# Side-chain replacements in an antibody against a plastocyanin-like domain

The target was a plastocyanin-like domain-containing protein from a Chloroflexota bacterium.

Target sequence: MSLHDSDPVFPAWIDVGTGATVRWTNYGSAPQILRSGTPERPRPFFTAWIPPDASFSYTFTRTGTFEFFLQAHPEVQGKVTIR

Starting antibody Fv, numbered sequentially along each chain: VH: QVQLVQSGAEVKKPGSSVKVSCKASGGTLSNYPVGWVRQAPGQGLEWVGSVIPVYDKTNYARKFQGRVTITADKSSNIAYMELTSLRFEDTAVYYCARLPDATNRIVIRVEGIDTDVWGQGTTVTVSS VL: QSALTQPPSASGSPGQSVTISCTGTYNDGRRMKLVSWYQQHAGKVPKLMIFEVSYRASGVPDRFSGSKSGNTASLTVSGLQAEDEADYYCSSFDLSKLYEVFGGGTKLTVL

A model of the two together, with the target as the first chain:
Amino acid sequence: MSLHDSDPVFPAWIDVGTGATVRWTNYGSAPQILRSGTPERPRPFFTAWIPPDASFSYTFTRTGTFEFFLQAHPEVQGKVTIR
Amino acid sequence: QVQLVQSGAEVKKPGSSVKVSCKASGGTLSNYPVGWVRQAPGQGLEWVGSVIPVYDKTNYARKFQGRVTITADKSSNIAYMELTSLRFEDTAVYYCARLPDATNRIVIRVEGIDTDVWGQGTTVTVSS
Amino acid sequence: QSALTQPPSASGSPGQSVTISCTGTYNDGRRMKLVSWYQQHAGKVPKLMIFEVSYRASGVPDRFSGSKSGNTASLTVSGLQAEDEADYYCSSFDLSKLYEVFGGGTKLTVL
């Protein structure tokens, strides 16, 4: 069995304290756009263009749950819970 | 830190089955890939298969297809590997490992926190 | 038969540097980007030393370093010490296939 770009993917559920820095690294061959929120409700906390081999980091300073998704692959979703 | 604690050693006869458990404490398995790796005496590390508990998605090494089942119980934070039709060459130490949190082609890390952790190993001996 | 090739052995004297190579079949560069290195002393569980090619795991001294060039990853152990004598395995994790492969291992001997 293999995972394809179009397969439903597991949410990345990250549960950390305030002040944590999360790093997304693109190991794929195509650039990706990482957006906060969900595909149905994008949020304005971050939008990042991440080309192959590049990273985007974001430091969470407020408590809450912050969703994210890939614009070109909106089935690729996750969330960060900040306590 | 997360710790993975595996079930105890097993002595089995050829043709039987074994089910090894891997329980996480101090963290969760549910949204991480959990891999199973074995090491026969005097041999290197060999991947058996993996599961992503939240989606119950699995993949197995070709040589174990049809004989291995890897599962996870998200509520209890336990992963399992069951290997059937045991052969003498299945004698090995079996390890579980929590792999990095990832979505598709993006790897996600929290700075300062290690997510890769291995269990202590479970010796499975197949003898008649 | 691993898709990752390591030399079966390596050696060095205390204080020297040793580099262990890990060469993969390269149809998809992603595998070589998620290279990990494990140290295993006899009778012990494997210990993660390096992940994502070059990042050191917690508590790993900086004399352990990782790098990659093309489809070959390298683990360098500088300032070699007696306790570095162990087996070293590289691995590559394929995120799209949920599948991992290990090199055959390198026995490092400290002379």
């Amino acid at each position: 069995m293999s995972l394809h770009d179009s397969d439903p993917v597991f949410p990345a559920w990250i549960d950390v304290g305030t002040g944590a820095t999360v790093r997304w690294t693109n190991y794929g061959s195509a650039p990706q756009i990482l957006r906060s929120g969900t595909p149905e409700r994008p949020r304005p906390f971050f939008t990042a263009w991440i080309p192959p081999d590049a990273s985007f980091s974001y430091t969470f300073t407020r408590t809450g749950t912050f969703e994210f998704f890939l614009q070109a692959h909106p089935e690729v979703q996750g969330k960060v819970t900040i306590r | 830190q997360v710790q993975l604690v595996q079930s105890g050693a097993e002595v089995k006869k050829p043709g039987s089955s074994v089910k090894v458990s891997c329980k996480a404490s101090g963290g969760t398995l549910s949204n991480y890939p959990v891999g199973w790796v074995r090491q026969a005496p005097g041999q290197g590390l060999e991947w058996v298969g993996s599961v992503i508990p939240v989606y119950d998605k699995t993949n197995y090494a070709r040589k174990f297809q049809g004989r291995v089942t890897i599962t996870a119980d998200k509520s209890s934070n336990i992963a399992y590997m069951e290997l059937t039709s045991l052969r003498f060459e299945d004698t090995a130490v079996y390890y579980c490992a929590r792999l990095p949190d990832a979505t598709n082609r993006i790897v996600i890390r929290v700075e300062g926190i290690d997510t890769d952790v291995w269990g202590q190993g479970t010796t499975v001996t197949v003898s008649s | 038969q691993s898709a990752l090739t390591q030399p079966p052995s390596a050696s060095g004297s205390p204080g020297q540097s040793v580099t262990i190579s890990c060469t993969g079949t390269y149809n998809d560069g992603r595998r070589m980007k998620l290279v990990s290195w494990y140290q295993q002393h006899a009778g012990k569980v494997p210990k993660l030393m390096i992940f994502e090619v070059s990042y050191r795991a917690s508590g790993v001294p900086d004399r352990f370093s990782g790098s990659k060039s093309g489809n070959t990853a390298s683990l360098t152990v500088s300032g070699l010490q007696a306790e570095d004598e162990a087996d070293y395995y590289c691995s590559s994790f394929d995120l799209s296939k949920l599948y991992e492969v290990f090199g055959g291992g390198t026995k490092l001997t400290v002379l």

Every structure and binding outcome described here was computed, and none was measured.

1. Were the binder to take on heavy N31F + light R30Y + light L98P, the predicted result would be a large loss of binding. In the starting design, which served as the current lead, heavy N31 in CDR-H1 lay against target W13, and light R30 in CDR-L1 against target Y27 and G28. Light L98 in CDR-L3 had no lasting contact. The variant could not be placed reliably on the target. Stiff aromatic rings may have fitted poorly, or proline may have distorted its loop, but the effects could not be separated.

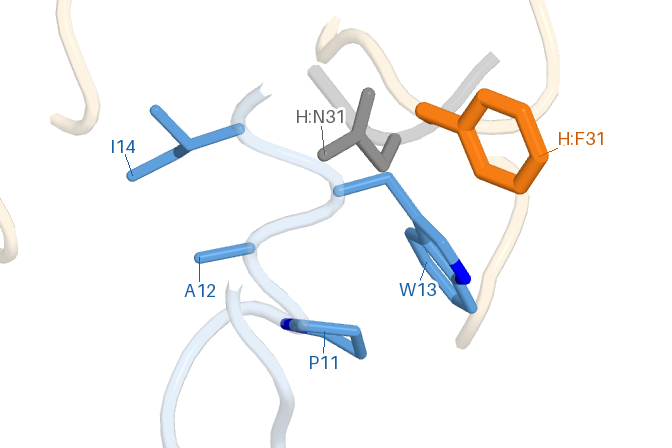
Heavy N31F is shown with target P11, A12, W13 and I14, with the old side chain gray, the new one orange and target residues blue. These views use one predicted model apiece and draw its polar contacts as dashes; some don't hold up in repeat predictions, and the text doesn't count them.

2. Relative to the current lead, heavy V110W made the predicted interaction weaker. This CDR-H3 valine had rested on target V16. Tryptophan kept that contact and reached target P11 and I14, but the binder shifted. Heavy N104 picked up contacts with target P8 and F10, while heavy I106 lost target T25. The large ring probably made room for itself by displacing the loop, so touching more of the target did not mean fitting it better.

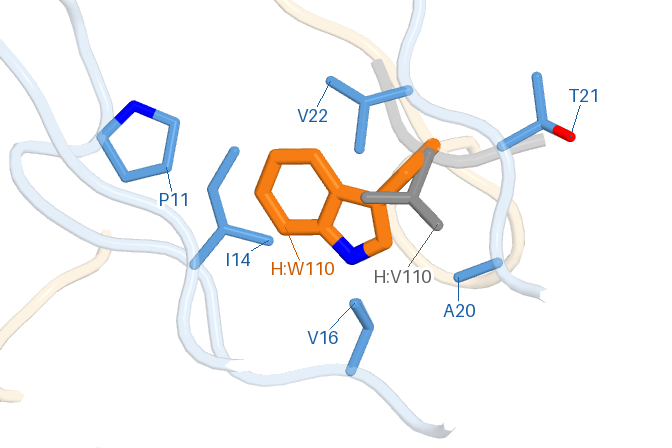
Heavy V110W is shown with target P11, I14, V16 and V22.

3. By the model's reckoning, heavy V54P + heavy I108S + light K33M gave a much weaker binder than the current lead. Heavy V54 in CDR-H2 had touched target F10, and heavy I108 in CDR-H3 had nestled among target I14, W24 and F68. Light K33 in CDR-L1 had met target Y27 and formed a salt bridge with target D53. No dependable pose emerged. A small, polar serine would fill the hydrophobic site poorly, methionine cannot form a salt bridge, and proline restricts the backbone, so any of them could have contributed.

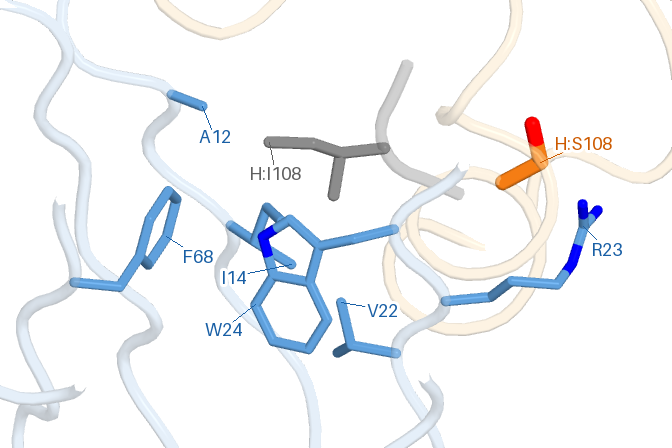
Heavy I108S is shown with target I14, W24 and F68, with the variant laid onto the earlier design's pose.

4. With heavy N104G, the predicted result was a large improvement in binding. This CDR-H3 asparagine had only grazed target H4, D5 and V9, and glycine merely brushed target D7 and P8. Elsewhere, heavy P33 came to rest on target F10. Such light contacts hardly explained the gain. Glycine has no side chain and allows backbone angles that other residues resist, so it may have let the loop settle more comfortably. This variant became the current lead.

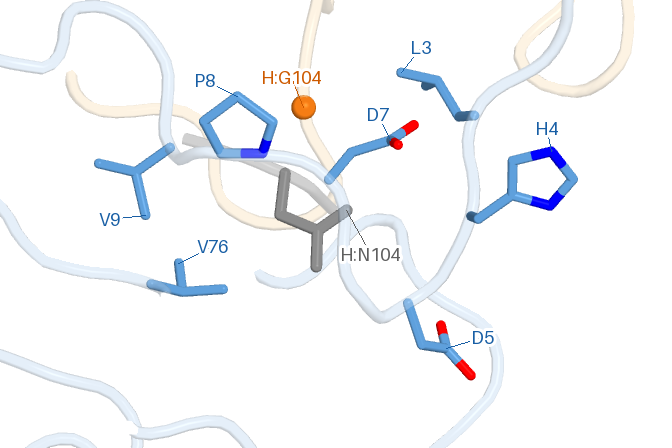
Heavy N104G is shown with target H4, D5, D7, P8 and V9.

5. Compared with the current lead, heavy R109N + light E52V + light Y55D made the modelled interaction far weaker. All of these positions faced target R23. At heavy 109 in CDR-H3, asparagine kept the backbone hydrogen bond to R23 but no longer lay against it. In CDR-L2, light E52 gave up its salt bridge to R23 and its hydrogen bond and packing with target Y27, leaving valine against target T25. Light D55 replaced tyrosine's packing with a new salt bridge to R23. Heavy P33 and R105 also lost target F10 and D5, respectively. The relocated salt bridge apparently could not offset these combined losses.

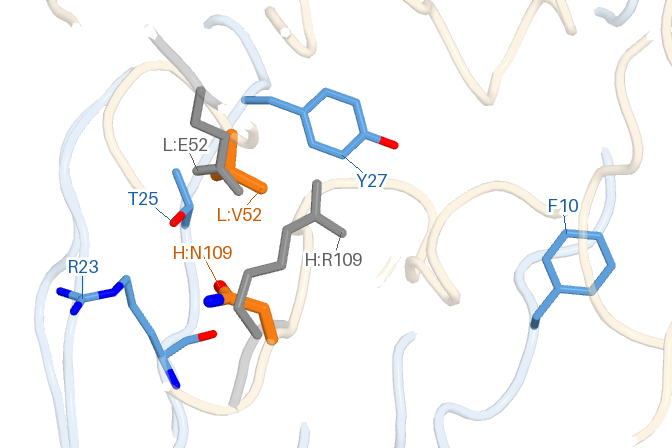
Heavy R109N + light E52V is shown with target R23, T25 and Y27.

6. The model rated heavy K57V + light L34V a weaker binder than the current lead. Heavy K57 in CDR-H2 had scarcely reached target M1, whereas valine sat against target M1 and L3. Light 34 in CDR-L1 touched target Y27 both before and after. The contacts did not explain the decline, though a shorter side chain might have covered Y27 less well, and contacts with a potentially mobile chain end may have been worth little.

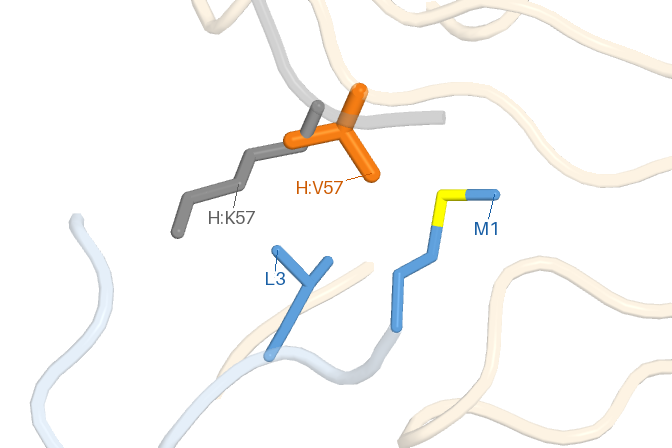
Heavy K57V is shown with target M1 and L3.

7. Were the current lead to take on heavy R109Y, a large loss of binding would be expected. Like arginine, tyrosine lay against target R23 and bonded to it through the backbone. Contacts even appeared elsewhere: heavy N31 hydrogen-bonded to the backbone of target W13, heavy R105 reached target D7, and heavy I106 reached target Q32. Nothing in these contacts accounted for the loss.

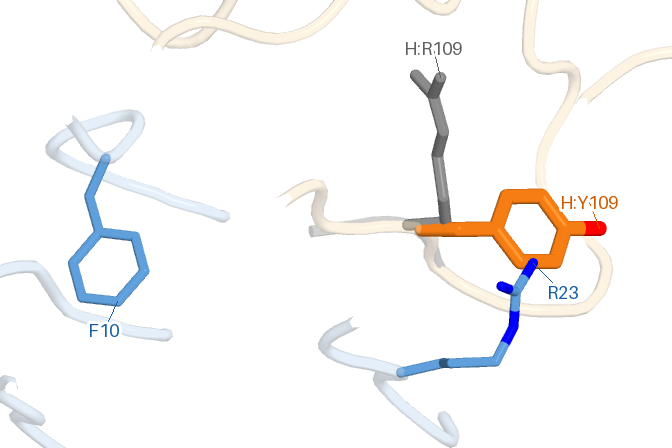
Heavy R109Y is shown with target F10 and R23.

8. Relative to the current lead, heavy I108Q + light Y55F + light S96T made the predicted interaction much weaker. Glutamine kept isoleucine's neighbors, target I14, W24 and F68, extended to target V9 and P11, and hydrogen-bonded to W24 and the P11 backbone. Light F55 still met target R23, while light T96 in CDR-L3 lost serine's faint contact with target M1 to L3. Heavy I106, V110 and E111 gained contacts, but heavy P33 and R109 lost their packing. Burying an amide among hydrophobic residues may have cost more than its hydrogen bonds repaid. That would agree with the serine in variant 3, although neither replacement was tested alone.

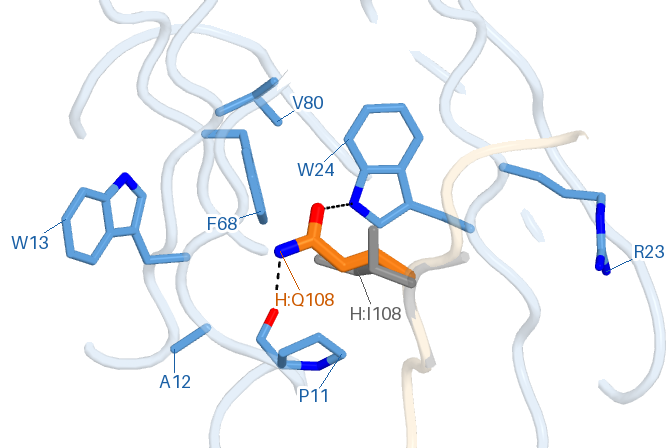
Heavy I108Q is shown with target P11, W24 and F68.

9. By the model's reckoning, the heavy R109W variant was a far weaker binder than the current lead. Tryptophan preserved both the backbone bond and the packing with target R23. Heavy V54 gained target A12, heavy I108 gained target P11, and light R30 bonded to the backbone of target Y27. A ring can stack favorably against arginine, yet no net benefit appeared here, and the contacts left the decline unexplained.

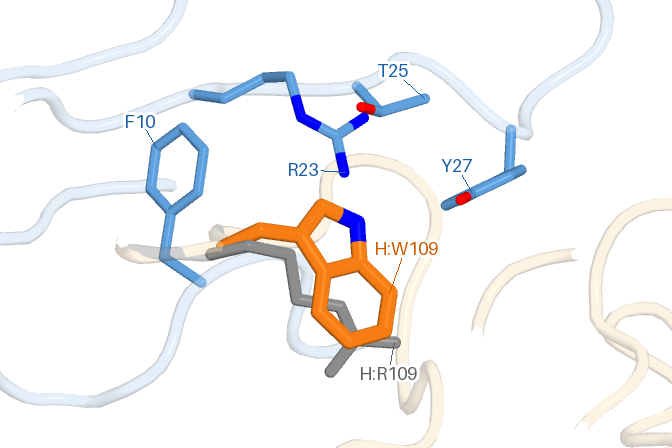
Heavy R109W is shown with target R23, T25 and Y27.

10. With heavy R109M, the computed result was a large loss of binding. Methionine, flexible like arginine but uncharged, kept the backbone bond to target R23 and lost the packing. Heavy R105 traded target D5 for P8, and heavy I108 reached target P11. Lost packing could not be the whole explanation, since tyrosine and tryptophan had retained it and also fared badly. In this lead, arginine seemed to contribute something the contacts did not reveal.

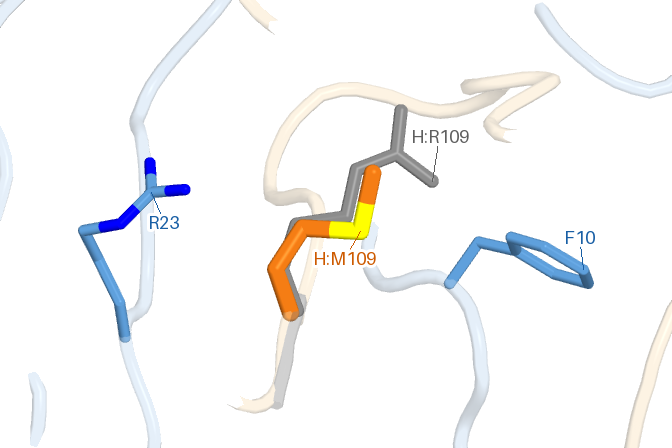
Heavy R109M is shown with target F10 and R23.

11. Against the current lead, heavy Y32M + heavy V107Q + heavy R109E made the predicted interaction far weaker. Heavy Y32 in CDR-H1 had touched target F10. In CDR-H3, heavy V107 had lain against target Y27 and bonded backbone to backbone with target T25, as heavy R109 had with target R23. The variant's placement was too uncertain to read new contacts. Valine favors an extended backbone, so its removal may have loosened this pairing, but the cause could not be isolated.

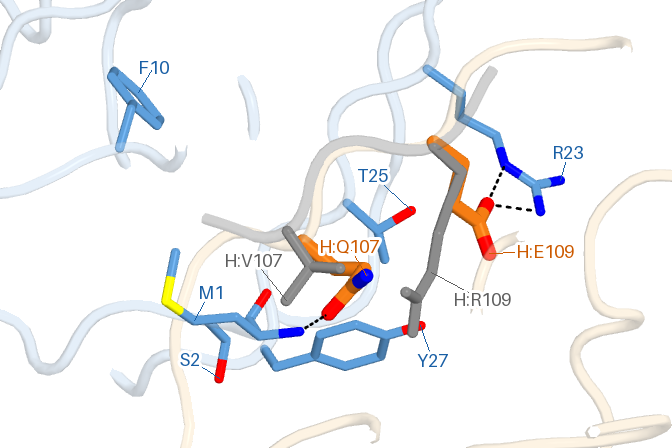
Heavy V107Q + heavy R109E is shown with target R23, T25 and Y27.

12. The model judged heavy R105Q + light E52W a much weaker binder than the current lead. Heavy R105 in CDR-H3 had touched target D5 and G28 and bonded to the backbone of target Y27. Light E52 had engaged both target R23 and Y27. No trustworthy pose was found. As in variant 5, losing the glutamate's salt bridge was a plausible cause, though tryptophan's bulk or the loss of heavy R105 could also have mattered.

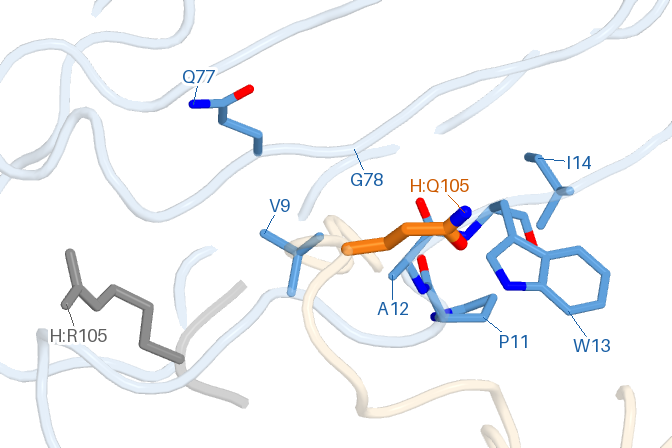
Heavy R105Q is shown with target P11, A12, W13 and I14, with the variant laid onto the earlier design's pose.

13. With heavy D101Q + light K33N + light Y55R, the predicted result was an improvement in binding. Heavy D101 in CDR-H3 had only skimmed target F10, whereas the longer, neutral glutamine lay against target W13 and I14 and hydrogen-bonded to the W13 backbone. Light N33 stayed on target Y27 and exchanged the salt bridge to target D53 for a hydrogen bond. Light R55 still touched target R23, despite their like charges.

The binder shifted, with heavy N31 and Y55 bonding to the backbones of target W13 and P11, respectively, and heavy K57 reaching target F10. Heavy P33 lost F10, heavy R105 lost target D5, and heavy R109 stopped resting on R23. The new backbone bonds may have outweighed these costs, but no single replacement could be credited. All were carried into the new current lead.

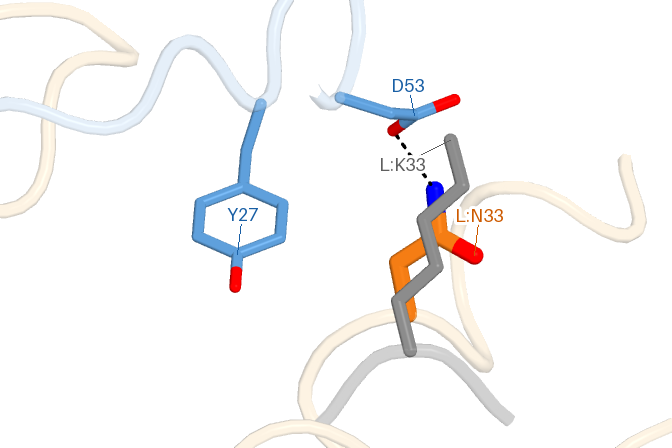
Light K33N is shown with target Y27 and D53.

14. Relative to the current lead, light Y99G made the modelled interaction far weaker. Neither residue at this CDR-L3 position had a persistent target contact, yet the binder moved. Heavy Y55 and Q101 lost their bonds to the backbones of target P11 and W13, and heavy K57 left target F10, while heavy V54 gained W13. The tyrosine probably supported the binding loops from within the antibody.

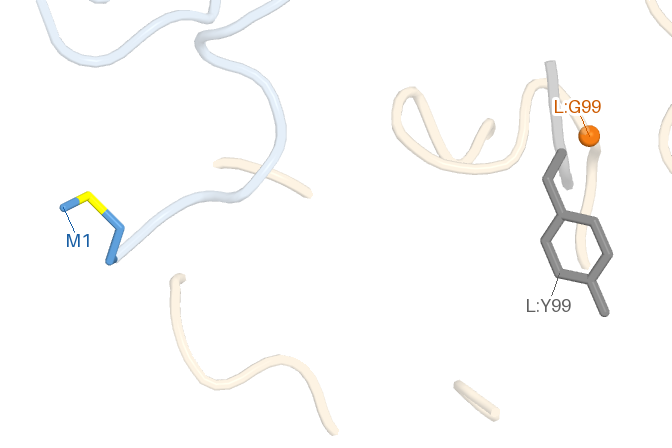
Light Y99G is shown with target M1.

15. By the model's reckoning, heavy S30R + heavy R109Y gave a stronger binder than the current lead. Heavy 30 in CDR-H1 made no regular target contact before or after. Heavy R109 had held its positive charge near target R23, whereas tyrosine lay against R23 and kept the backbone bond. Light E52 gained packing with target T25, and heavy N31 lost its bond to target W13.

The same tyrosine had been unfavorable in variant 7, but the pose had since shifted and light R55 had added another positive charge nearby. Relieving that crowding may now have helped, although heavy S30R could also have contributed. Both replacements joined the current lead.

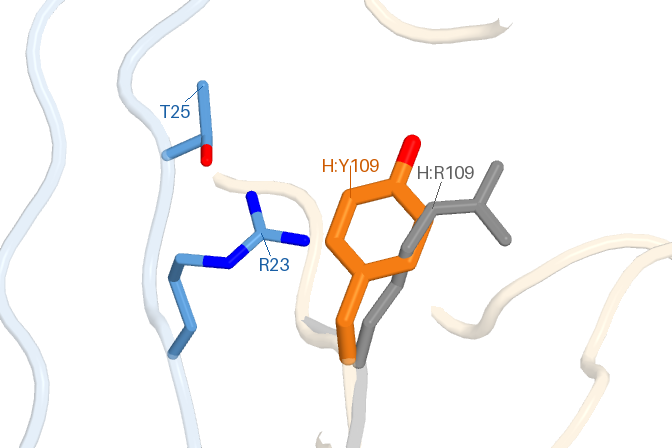
Heavy R109Y is shown with target R23 and T25.

16. Were the binder to take on heavy K57T, the predicted result would be a large loss of binding. Lysine had lain against target F10, while threonine only grazed target L3, and the pose changed. Heavy T103 lost target P11, and heavy G104 and R105 lost a hydrogen bond and packing, respectively, with target Y27. New contacts from heavy N31, light R30 and light N33 did not compensate. Lysine's reach probably helped hold this pose, and a short, branched residue had also featured in the decline of variant 6.

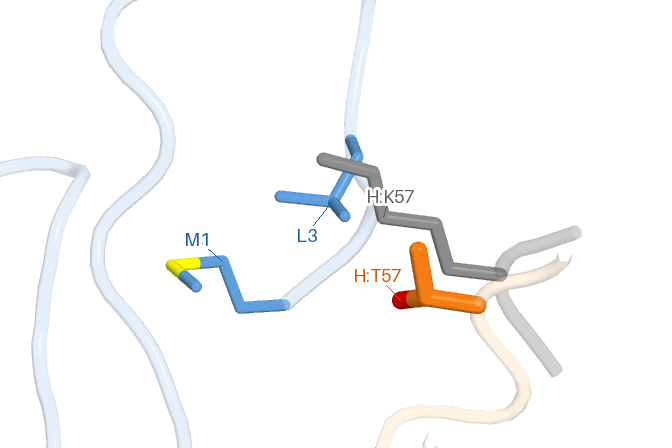
Heavy K57T is shown with target M1 and L3, with the old binder laid onto the new pose.

The best design overall was variant 15, carrying heavy S30R + D101Q + N104G + R109Y and light K33N + Y55R. It had a confidently modelled interface and was predicted to bind far better than the starting design.

Final sequence: VH: QVQLVQSGAEVKKPGSSVKVSCKASGGTLRNYPVGWVRQAPGQGLEWVGSVIPVYDKTNYARKFQGRVTITADKSSNIAYMELTSLRFEDTAVYYCARLPQATGRIVIYVEGIDTDVWGQGTTVTVSS VL: QSALTQPPSASGSPGQSVTISCTGTYNDGRRMNLVSWYQQHAGKVPKLMIFEVSRRASGVPDRFSGSKSGNTASLTVSGLQAEDEADYYCSSFDLSKLYEVFGGGTKLTVL

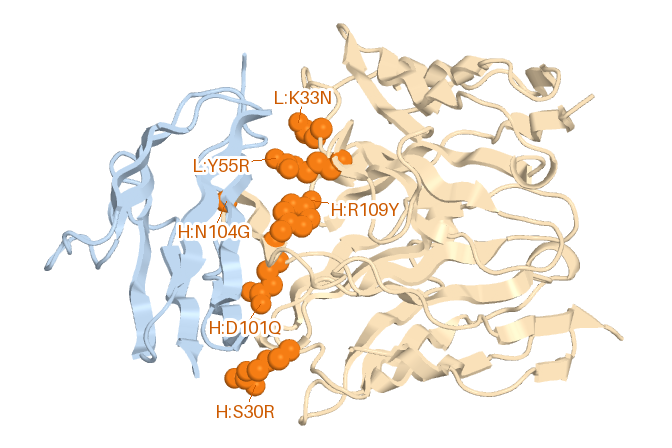
The whole final complex is shown with the target pale blue, the binder pale orange and side chains that differ from the start as orange spheres.

The predictions favored an extended CDR-H3 running alongside a target strand, with heavy 105, 107, 109 and 111 bonding backbone to backbone with target Y27, T25, R23 and T21. Between them, hydrophobic side chains filled the target's surface: heavy I106 against W24 and L70, heavy I108 against I14, W24 and F68, and the compact heavy V110 against V16. Heavy 104 did better as glycine.

Around this core, the favored design paired target R23 with the acidic light E52 and heavy E111, and covered target Y27 with heavy V107, light N33 and light L34. Heavy Y55 and the long heavy K57 met target F10, while heavy Q101 bonded to the backbone of target W13. Heavy 109 depended on context, with arginine preferred earlier and tyrosine accepted alongside heavy R30 and light R55.

The predictions argued against tryptophan at heavy 110, shortening heavy K57 and stripping the ring from light Y99. Less directly, because other replacements came with them, they discouraged polar residues at heavy 108 and removal of the acid at light 52.